User: What is the target, and where does the binder sit on it?

Reply: It is a Malassezia protein containing a CHCH-CHCH-like Cx9C domain, annotated as part of the IMS import disulfide relay system. The binder, a nanobody, sits against a largely helical surface and its adjoining loops. All structures and binding outcomes here are computational predictions, and none has been measured.

User: These are the sequences, each numbered sequentially rather than by an antibody scheme.

Target: MENAMETVGRNCATEMANFERCIVANKGDGSKCAEAQQALGQCAARAVPLLQAVKEQCGPAIRAYDSCMQRNAQKSDDELTEACTPMLRELWACTERVKAETSS

Starting nanobody: EVQLVESGGGLVQPGGSLRLSCAASGFTGRGYIDAWFRQAPGKEREGVSGIYGGLGVTYYADSVKGRFTISSDNAKNTVYLQMNSLRPEDTAVYYCARADPSPILPYFPFEYPYWGKGTLVTVSS

Modelled complex:
Amino acid sequence: MENAMETVGRNCATEMANFERCIVANKGDGSKCAEAQQALGQCAARAVPLLQAVKEQCGPAIRAYDSCMQRNAQKSDDELTEACTPMLRELWACTERVKAETSS
Amino acid sequence: EVQLVESGGGLVQPGGSLRLSCAASGFTGRGYIDAWFRQAPGKEREGVSGIYGGLGVTYYADSVKGRFTISSDNAKNTVYLQMNSLRPEDTAVYYCARADPSPILPYFPFEYPYWGKGTLVTVSS
Repeated sequence: MENAMETVGRNCATEMANFERCIVANKGDGSKCAEAQQALGQCAARAVPLLQAVKEQCGPAIRAYDSCMQRNAQKSDDELTEACTPMLRELWACTERVKAETSS
Repeated sequence: EVQLVESGGGLVQPGGSLRLSCAASGFTGRGYIDAWFRQAPGKEREGVSGIYGGLGVTYYADSVKGRFTISSDNAKNTVYLQMNSLRPEDTAVYYCARADPSPILPYFPFEYPYWGKGTLVTVSS
């Protein structure tokens, strides 16, 4: 965990600075900063194997969560919560496991 | 026009408590993820805690587990961070951030397009 964030800071300092400057220039509305956000995300993906490992090992859990949110998009917040919280908890459990294995 | 506004920062002695608030306005989507980040002088911005809006699932950085609690009030579109047993190393500017409900690694700032201006928390030694 800590090593991954430090790795992004070391390898992607310019991209981080560009994104942060754009956020400040737009008063916190980063929807206007898509290019800078994408550049930072691409740099981070090159620098941090953890991102690839989570995508590979937790793919089924990611798809289950996304599918649940799509199937329940027309429901109330309470109904969405009841239906999709189990999938989110499984996704988080998977990502925490992968982070622990990758960081050690 | 979307906006995140933090409040509740201040000066507190070690062992003390503070409650931070993050009020969101202008957002029209659903299922947002709200997170608190912090940045001490000379350090990288780091994830502190987050909550999936409407779902109630929370996460915490290891350094704050057991001391900090995140919660939300959906009716007020507001997220809170209760900080107990504060230490000098908790001194930082605390930022509220929000993302659409797709982040795989919510501890990374680049997952969040929306940010508040921050609120300063100082814990005197």

What touches what?

Reply: The binder's CDR1 meets the loop around target K75, and CDR2 lies near target L80 and L88. CDR3 stretches across several helices to the loop around target G30. Each mutant is built on the best design so far and compared with it, beginning with this one.

User: What happens with binder changes R30->Y, Y52->T and L55->F?

Reply: This mutant is expected to be a much weaker binder. In CDR1, R30 forms a salt bridge with target D77 and hydrogen bonds to the backbone of A73, K75 and S76. In CDR2, Y52 rests on target L88, and L55 nestles among Y65, L80, T81 and L88. The mutant has no reliable pose, so its contacts are unknown.

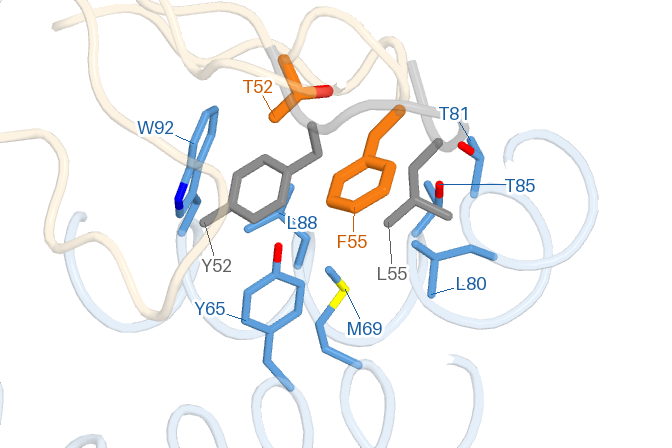
L55->F and Y52->T near target Y65, L80 and L88, with old side chains gray, new ones orange and target residues blue. Here and below, any dashes link polar atoms that lie close in one sampled model; the text goes by what most predictions agree on, which may be fewer bonds.

User: And R30->Y with I104->T and Y107->K?

Reply: Again, a much weaker binder is expected. In CDR3, I104 lies against target V54 and I62, while Y107 only grazes M5, E96 and K99. Losing arginine's charge and putting threonine against hydrophobic residues might both cost something, but no dependable pose shows this.

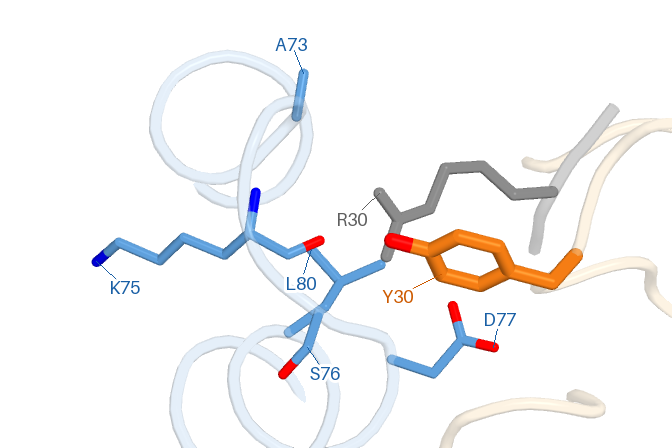
R30->Y, overlaid on the earlier design's pose, near target A73, K75 and D77.

User: How about R30->T, Y59->F and I104->S?

Reply: Predicted binding is about the same, so the starting design stays. Binder T30 keeps the backbone hydrogen bond to target A73 without the salt bridge, S104 retains I62, and F59 loses Y59's contact with W92. Binder L55 and L105 also shed some packing. The salt bridge seems dispensable.

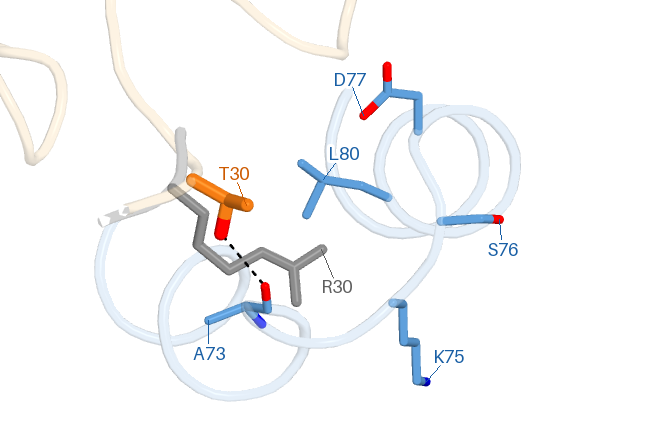
R30->T near target A73, S76 and D77.

User: What do T58->F, P106->Y and P113->H do?

Reply: They are expected to give a much weaker binder, with no trustworthy pose. Binder T58 has no steady contact and P106 only brushes target W92, but P113 rests on target G30 and makes a backbone hydrogen bond with it. Replacing both prolines might disturb the shape of CDR3.

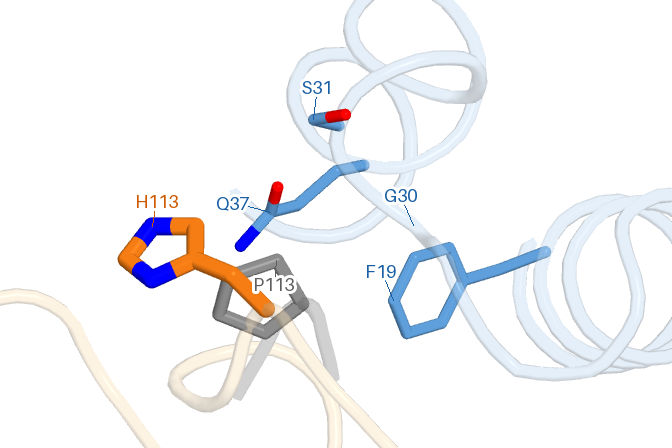
P113->H, overlaid on the earlier design's pose, near target F19, G30 and Q37.

User: What about L55->N, Y107->W and E111->L?

Reply: The prediction is a much weaker binder whose placement is uncertain. Binder Y107 and E111 hardly touch the target, whereas L55 is well surrounded. Polar asparagine in that largely hydrophobic patch is a plausible culprit, though it is not tested alone.

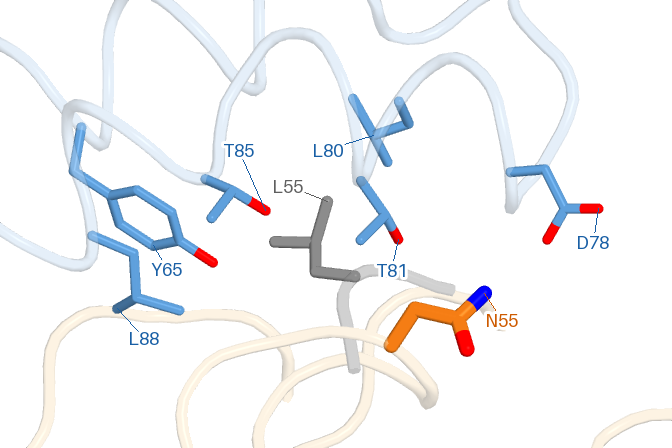
L55->N near target Y65, L80 and L88.

User: Suppose the changes are R30->H, Y52->N and L55->I.

Reply: That is expected to be a weaker binder. Binder H30 touches target D77 and hydrogen bonds to D78, giving up arginine's backbone bonds. I55 trades target Y65 and L80 for T85, N52 scarcely reaches L88, and binder V57 loses L88. New contacts with target W92 and T95 apparently do not make up for this.

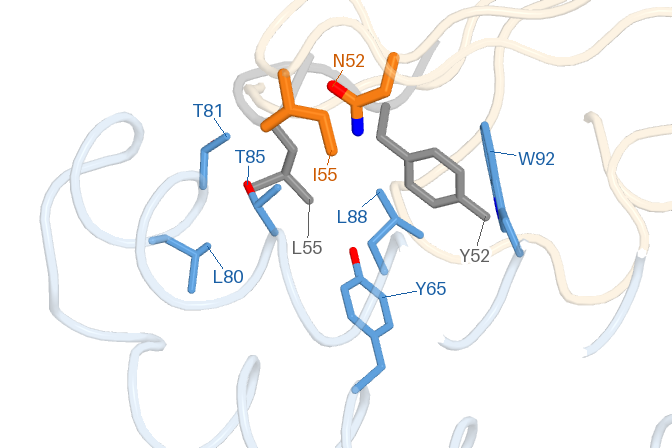
L55->I and Y52->N near target Y65, T85 and L88.

User: And R30->S, L105->F and Y107->F?

Reply: An about equally strong binder is expected, and nothing is carried forward. Binder S30 keeps only the hydrogen bond to target A73. In CDR3, F105 contacts target L51 and V54, where leucine touches L50 and L51, and F107 has no steady partner. Gains and losses may be cancelling.

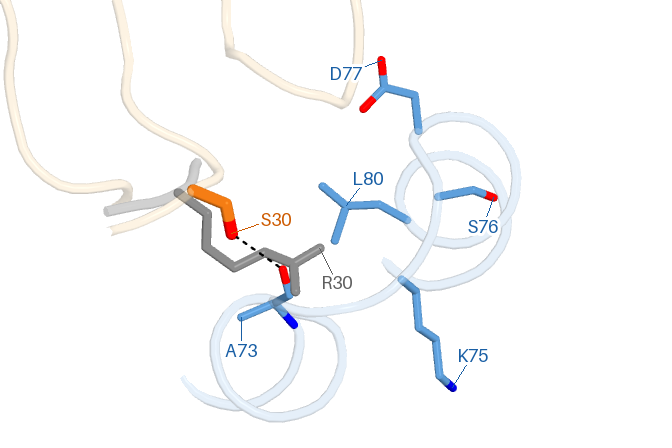
R30->S near target A73, K75 and D77.

User: How do L55->H, E111->S and P113->Y fare?

Reply: A much weaker binder is predicted, without a credible pose. Binder E111 only skims target Q37, so suspicion falls more on the polar ring replacing L55 and the bulky one beside target G30.

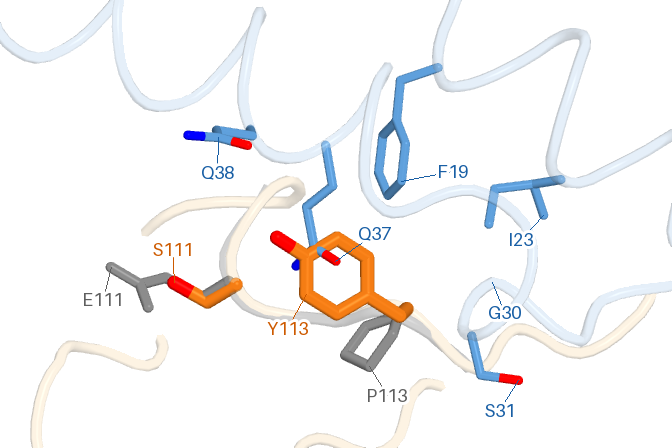
P113->Y and E111->S, overlaid on the earlier design's pose, near target F19, G30 and Q37.

User: What follows from L55->P, Y107->D and F110->S?

Reply: The mutant is expected to be a weaker binder. Binder D107 gains a salt bridge with target K99, but P55 loses steady contact and neighboring G54 loses its hydrogen bond to target T81. In CDR3, F110 covers target L40, G41, A44 and L51; serine keeps only L40 and the backbone bond to Q37. The lost packing probably outweighs the new charge pair.

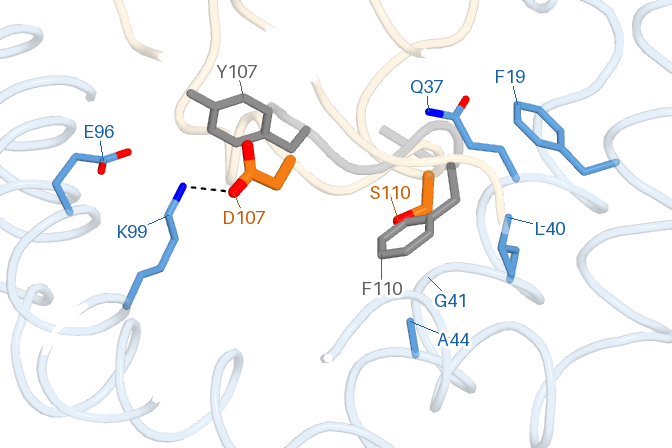
F110->S and Y107->D near target L40, A44 and K99.

User: What about T58->P, P101->S and P109->K?

Reply: Expected binding is essentially unchanged, so these are not kept. Binder P109 only grazes target F19, while K109 lies along M5 and M16 and forms a salt bridge with E20. Binder P58 and S101 make no steady contact. Contacts shift elsewhere too, with binder L55 losing target Y65, perhaps offsetting the gain.

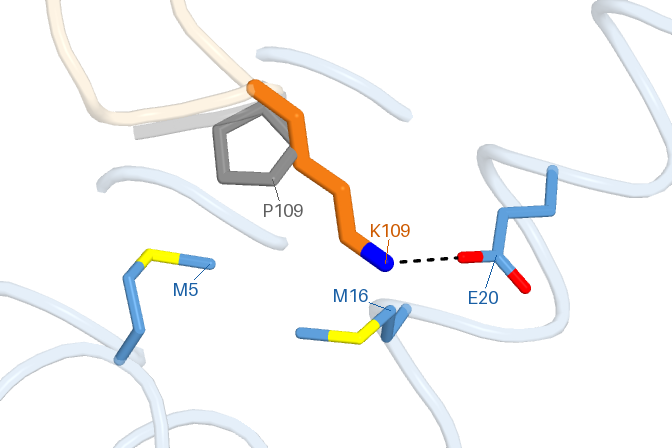
P109->K near target M5, M16 and E20.

User: And Y52->H, Y59->W and Y112->W?

Reply: Together they are expected to make a much weaker binder. Binder Y52 and Y59 lean on target L88 and W92, and Y112 lightly touches F19 and Q37. All stay aromatic, yet no reliable pose emerges, and the contacts do not explain why.

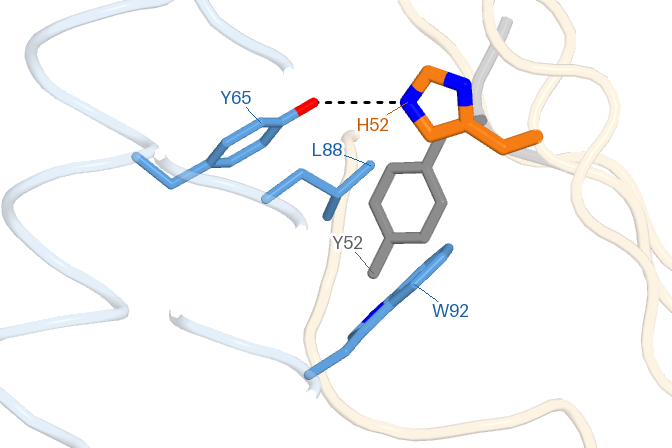
Y52->H near target Y65, L88 and W92.

User: What happens with Y52->R, Y107->L and Y114->R?

Reply: This too is expected to be a much weaker binder. Binder Y114 lies on target D29 and S31. Arginine might pair with D29, but no dependable pose supports that, and R52 would bring charge against hydrophobic target L88.

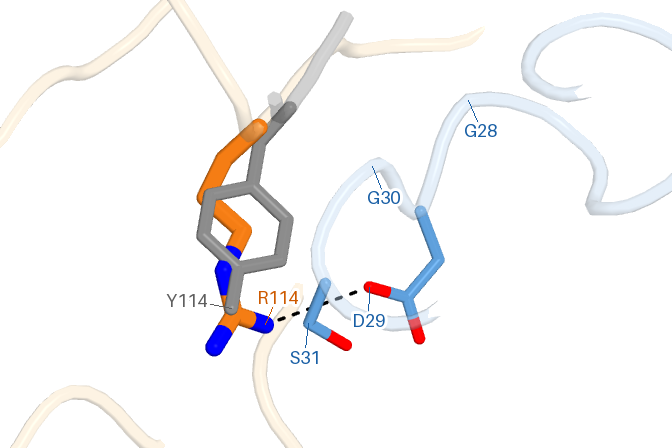
Y114->R near target D29, G30 and S31.

User: How about I104->L, P113->L and Y114->F?

Reply: The predicted result is a comparable binder, so the starting design remains the best design so far. Binder L113 keeps the backbone bond to target G30 and adds F19 and Q37, while L104 loses V54 and F114 loses S31. Proline does not appear essential at 113.

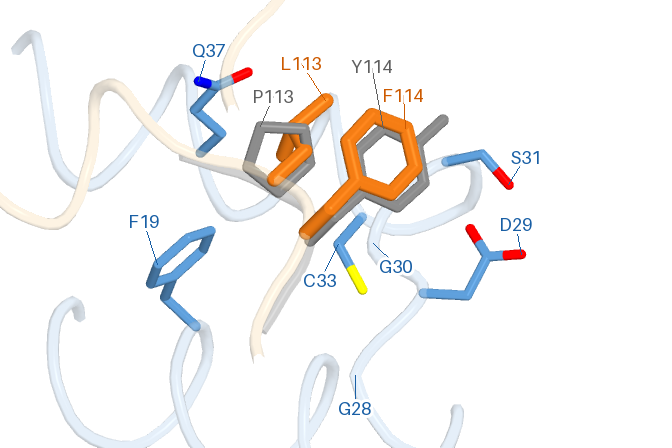
P113->L and Y114->F near target F19, D29 and G30.

User: And L55->Q, F108->I and Y112->F?

Reply: The mutant is expected to be a much weaker binder and cannot be placed with confidence. It removes the CDR3 ring of F108 from target A4 and M5 and again makes binder position 55 polar. Either could contribute, as could the lost hydroxyl at 112.

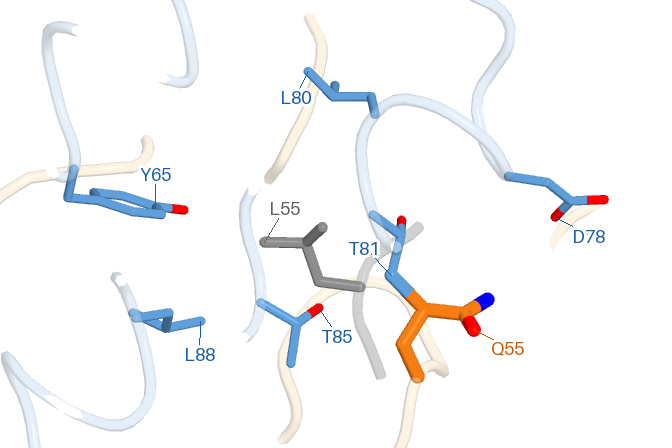
L55->Q near target Y65, L80 and L88.

User: What do R30->Y, F108->Y and P113->R give?

Reply: They are expected to give a weaker binder. Binder Y108 keeps target A4 and M5, and R113 keeps G30 while adding A34 and a hydrogen bond to Q37. Y30 lies against target M69, D77 and L80 but loses arginine's polar bonds. That may matter, since the tolerated serine and threonine both keep the A73 bond.

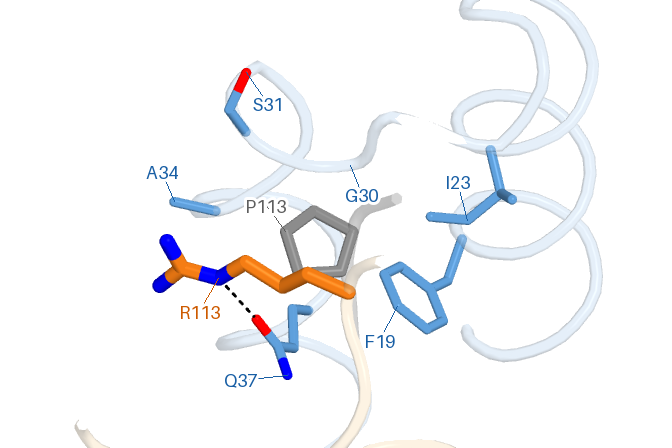
P113->R near target G30, A34 and Q37.

User: What about I104->V, L105->F and Y107->F?

Reply: This is expected to be a stronger binder, and it becomes the best design so far. Binder V104 keeps target I62 and gives up V54, while F105 spreads over L51, V54 and K55. F107 has no steady contact, and binder P101 gains target M69 and a backbone bond to Y65. The same phenylalanines bring no gain alongside R30->S, so keeping arginine, or valine making room for F105, may be the difference.

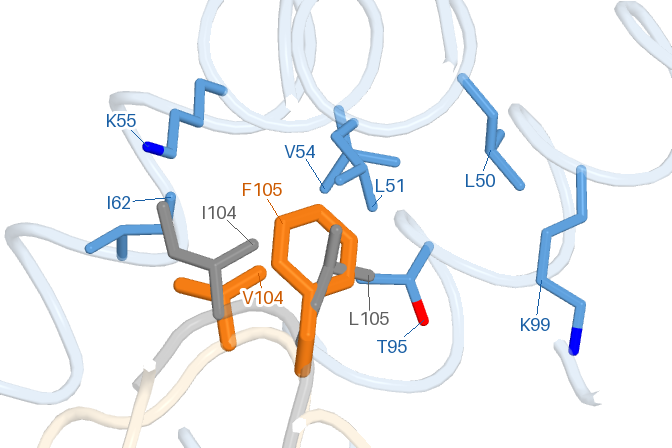
L105->F and I104->V near target L51, V54, K55 and I62.

User: On that design, what do G53->S, S102->N and P113->A do?

Reply: A weaker binder is expected, so they are dropped. Binder S102 hydrogen bonds to target D66 in the parent, but N102 only brushes I62, and P101 loses its bond to Y65. Like glycine, S53 makes no steady contact, and A113 preserves proline's contacts with target G30. The lost bonds may be responsible.

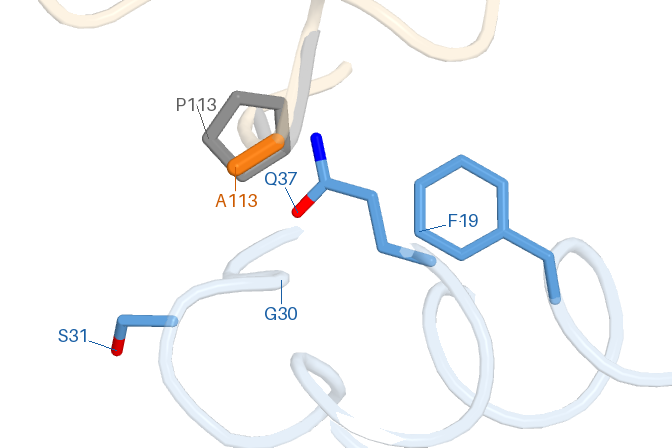
P113->A near target F19, G30 and Q37.

User: And I33->V with G53->S and P113->A?

Reply: This mutant is expected to be a stronger binder, and its changes are kept. CDR1 position 33 has no steady contact before or after, S53 just grazes target M69, and A113 holds G30. Binder R30 gains target L80 and F110 gains G41, while P101 loses Y65 and M69. These contacts do not clearly explain the gain. Comparison with the previous mutant suggests that S102->N hurts, I33->V helps, or both.

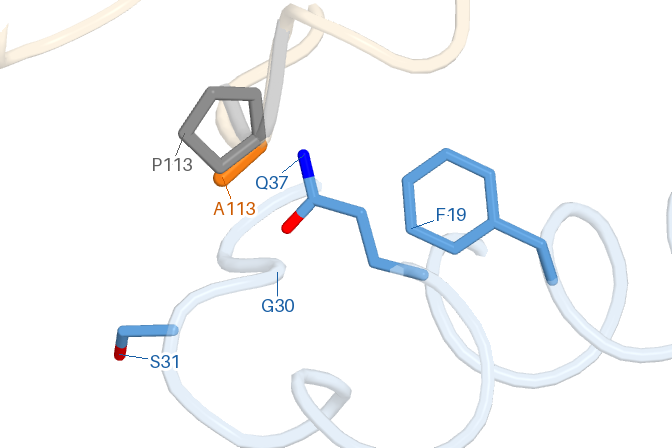
P113->A beside target G30, S31 and Q37.

User: Which design is best overall?

Reply: That last mutant, carrying I33->V, G53->S, I104->V, L105->F, Y107->F and P113->A. It is expected to be a much stronger binder than the start, and its interface is confidently predicted.

Final nanobody: EVQLVESGGGLVQPGGSLRLSCAASGFTGRGYVDAWFRQAPGKEREGVSGIYSGLGVTYYADSVKGRFTISSDNAKNTVYLQMNSLRPEDTAVYYCARADPSPVFPFFPFEYAYWGKGTLVTVSS

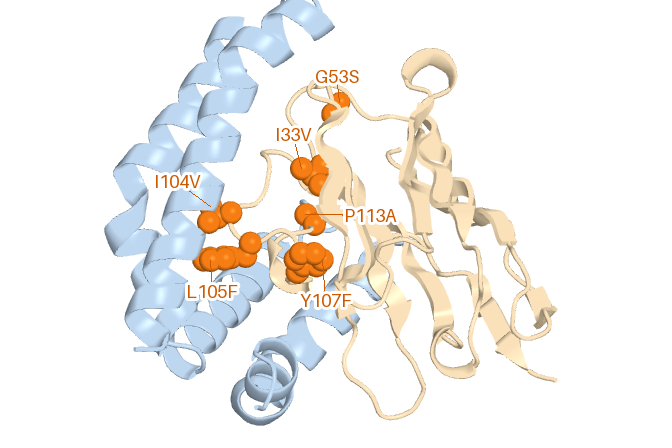
The whole final complex, with the target pale blue, the binder pale orange and side chains that differ from the start as orange spheres.

User: What does this target want from a binder?

Reply: The predictions favor hydrophobic packing across its helices, with hydrogen bonds to the backbone of its loops. In CDR2 they favor leucine at binder 55, against target Y65, M69 and L80, and tyrosine at 52, against L88 and W92. In CDR3 they favor valine at 104 on target I62, with phenylalanines at 105 on L51, V54 and K55, at 108 on A4 and M5, and at 110 on L40, G41, A44 and L51.

At binder 30 they favor a hydrogen bond to the backbone of target A73, which arginine supplies along with a salt bridge to D77. Binder 113 bonds to target G30 through its backbone, and alanine suffices there.

They disfavor replacing binder L55 or Y52, putting a ring at 30, putting histidine, tyrosine or arginine at 113, and trading packing for a new salt bridge. Every change comes in a group, so each of these single-position preferences is an inference.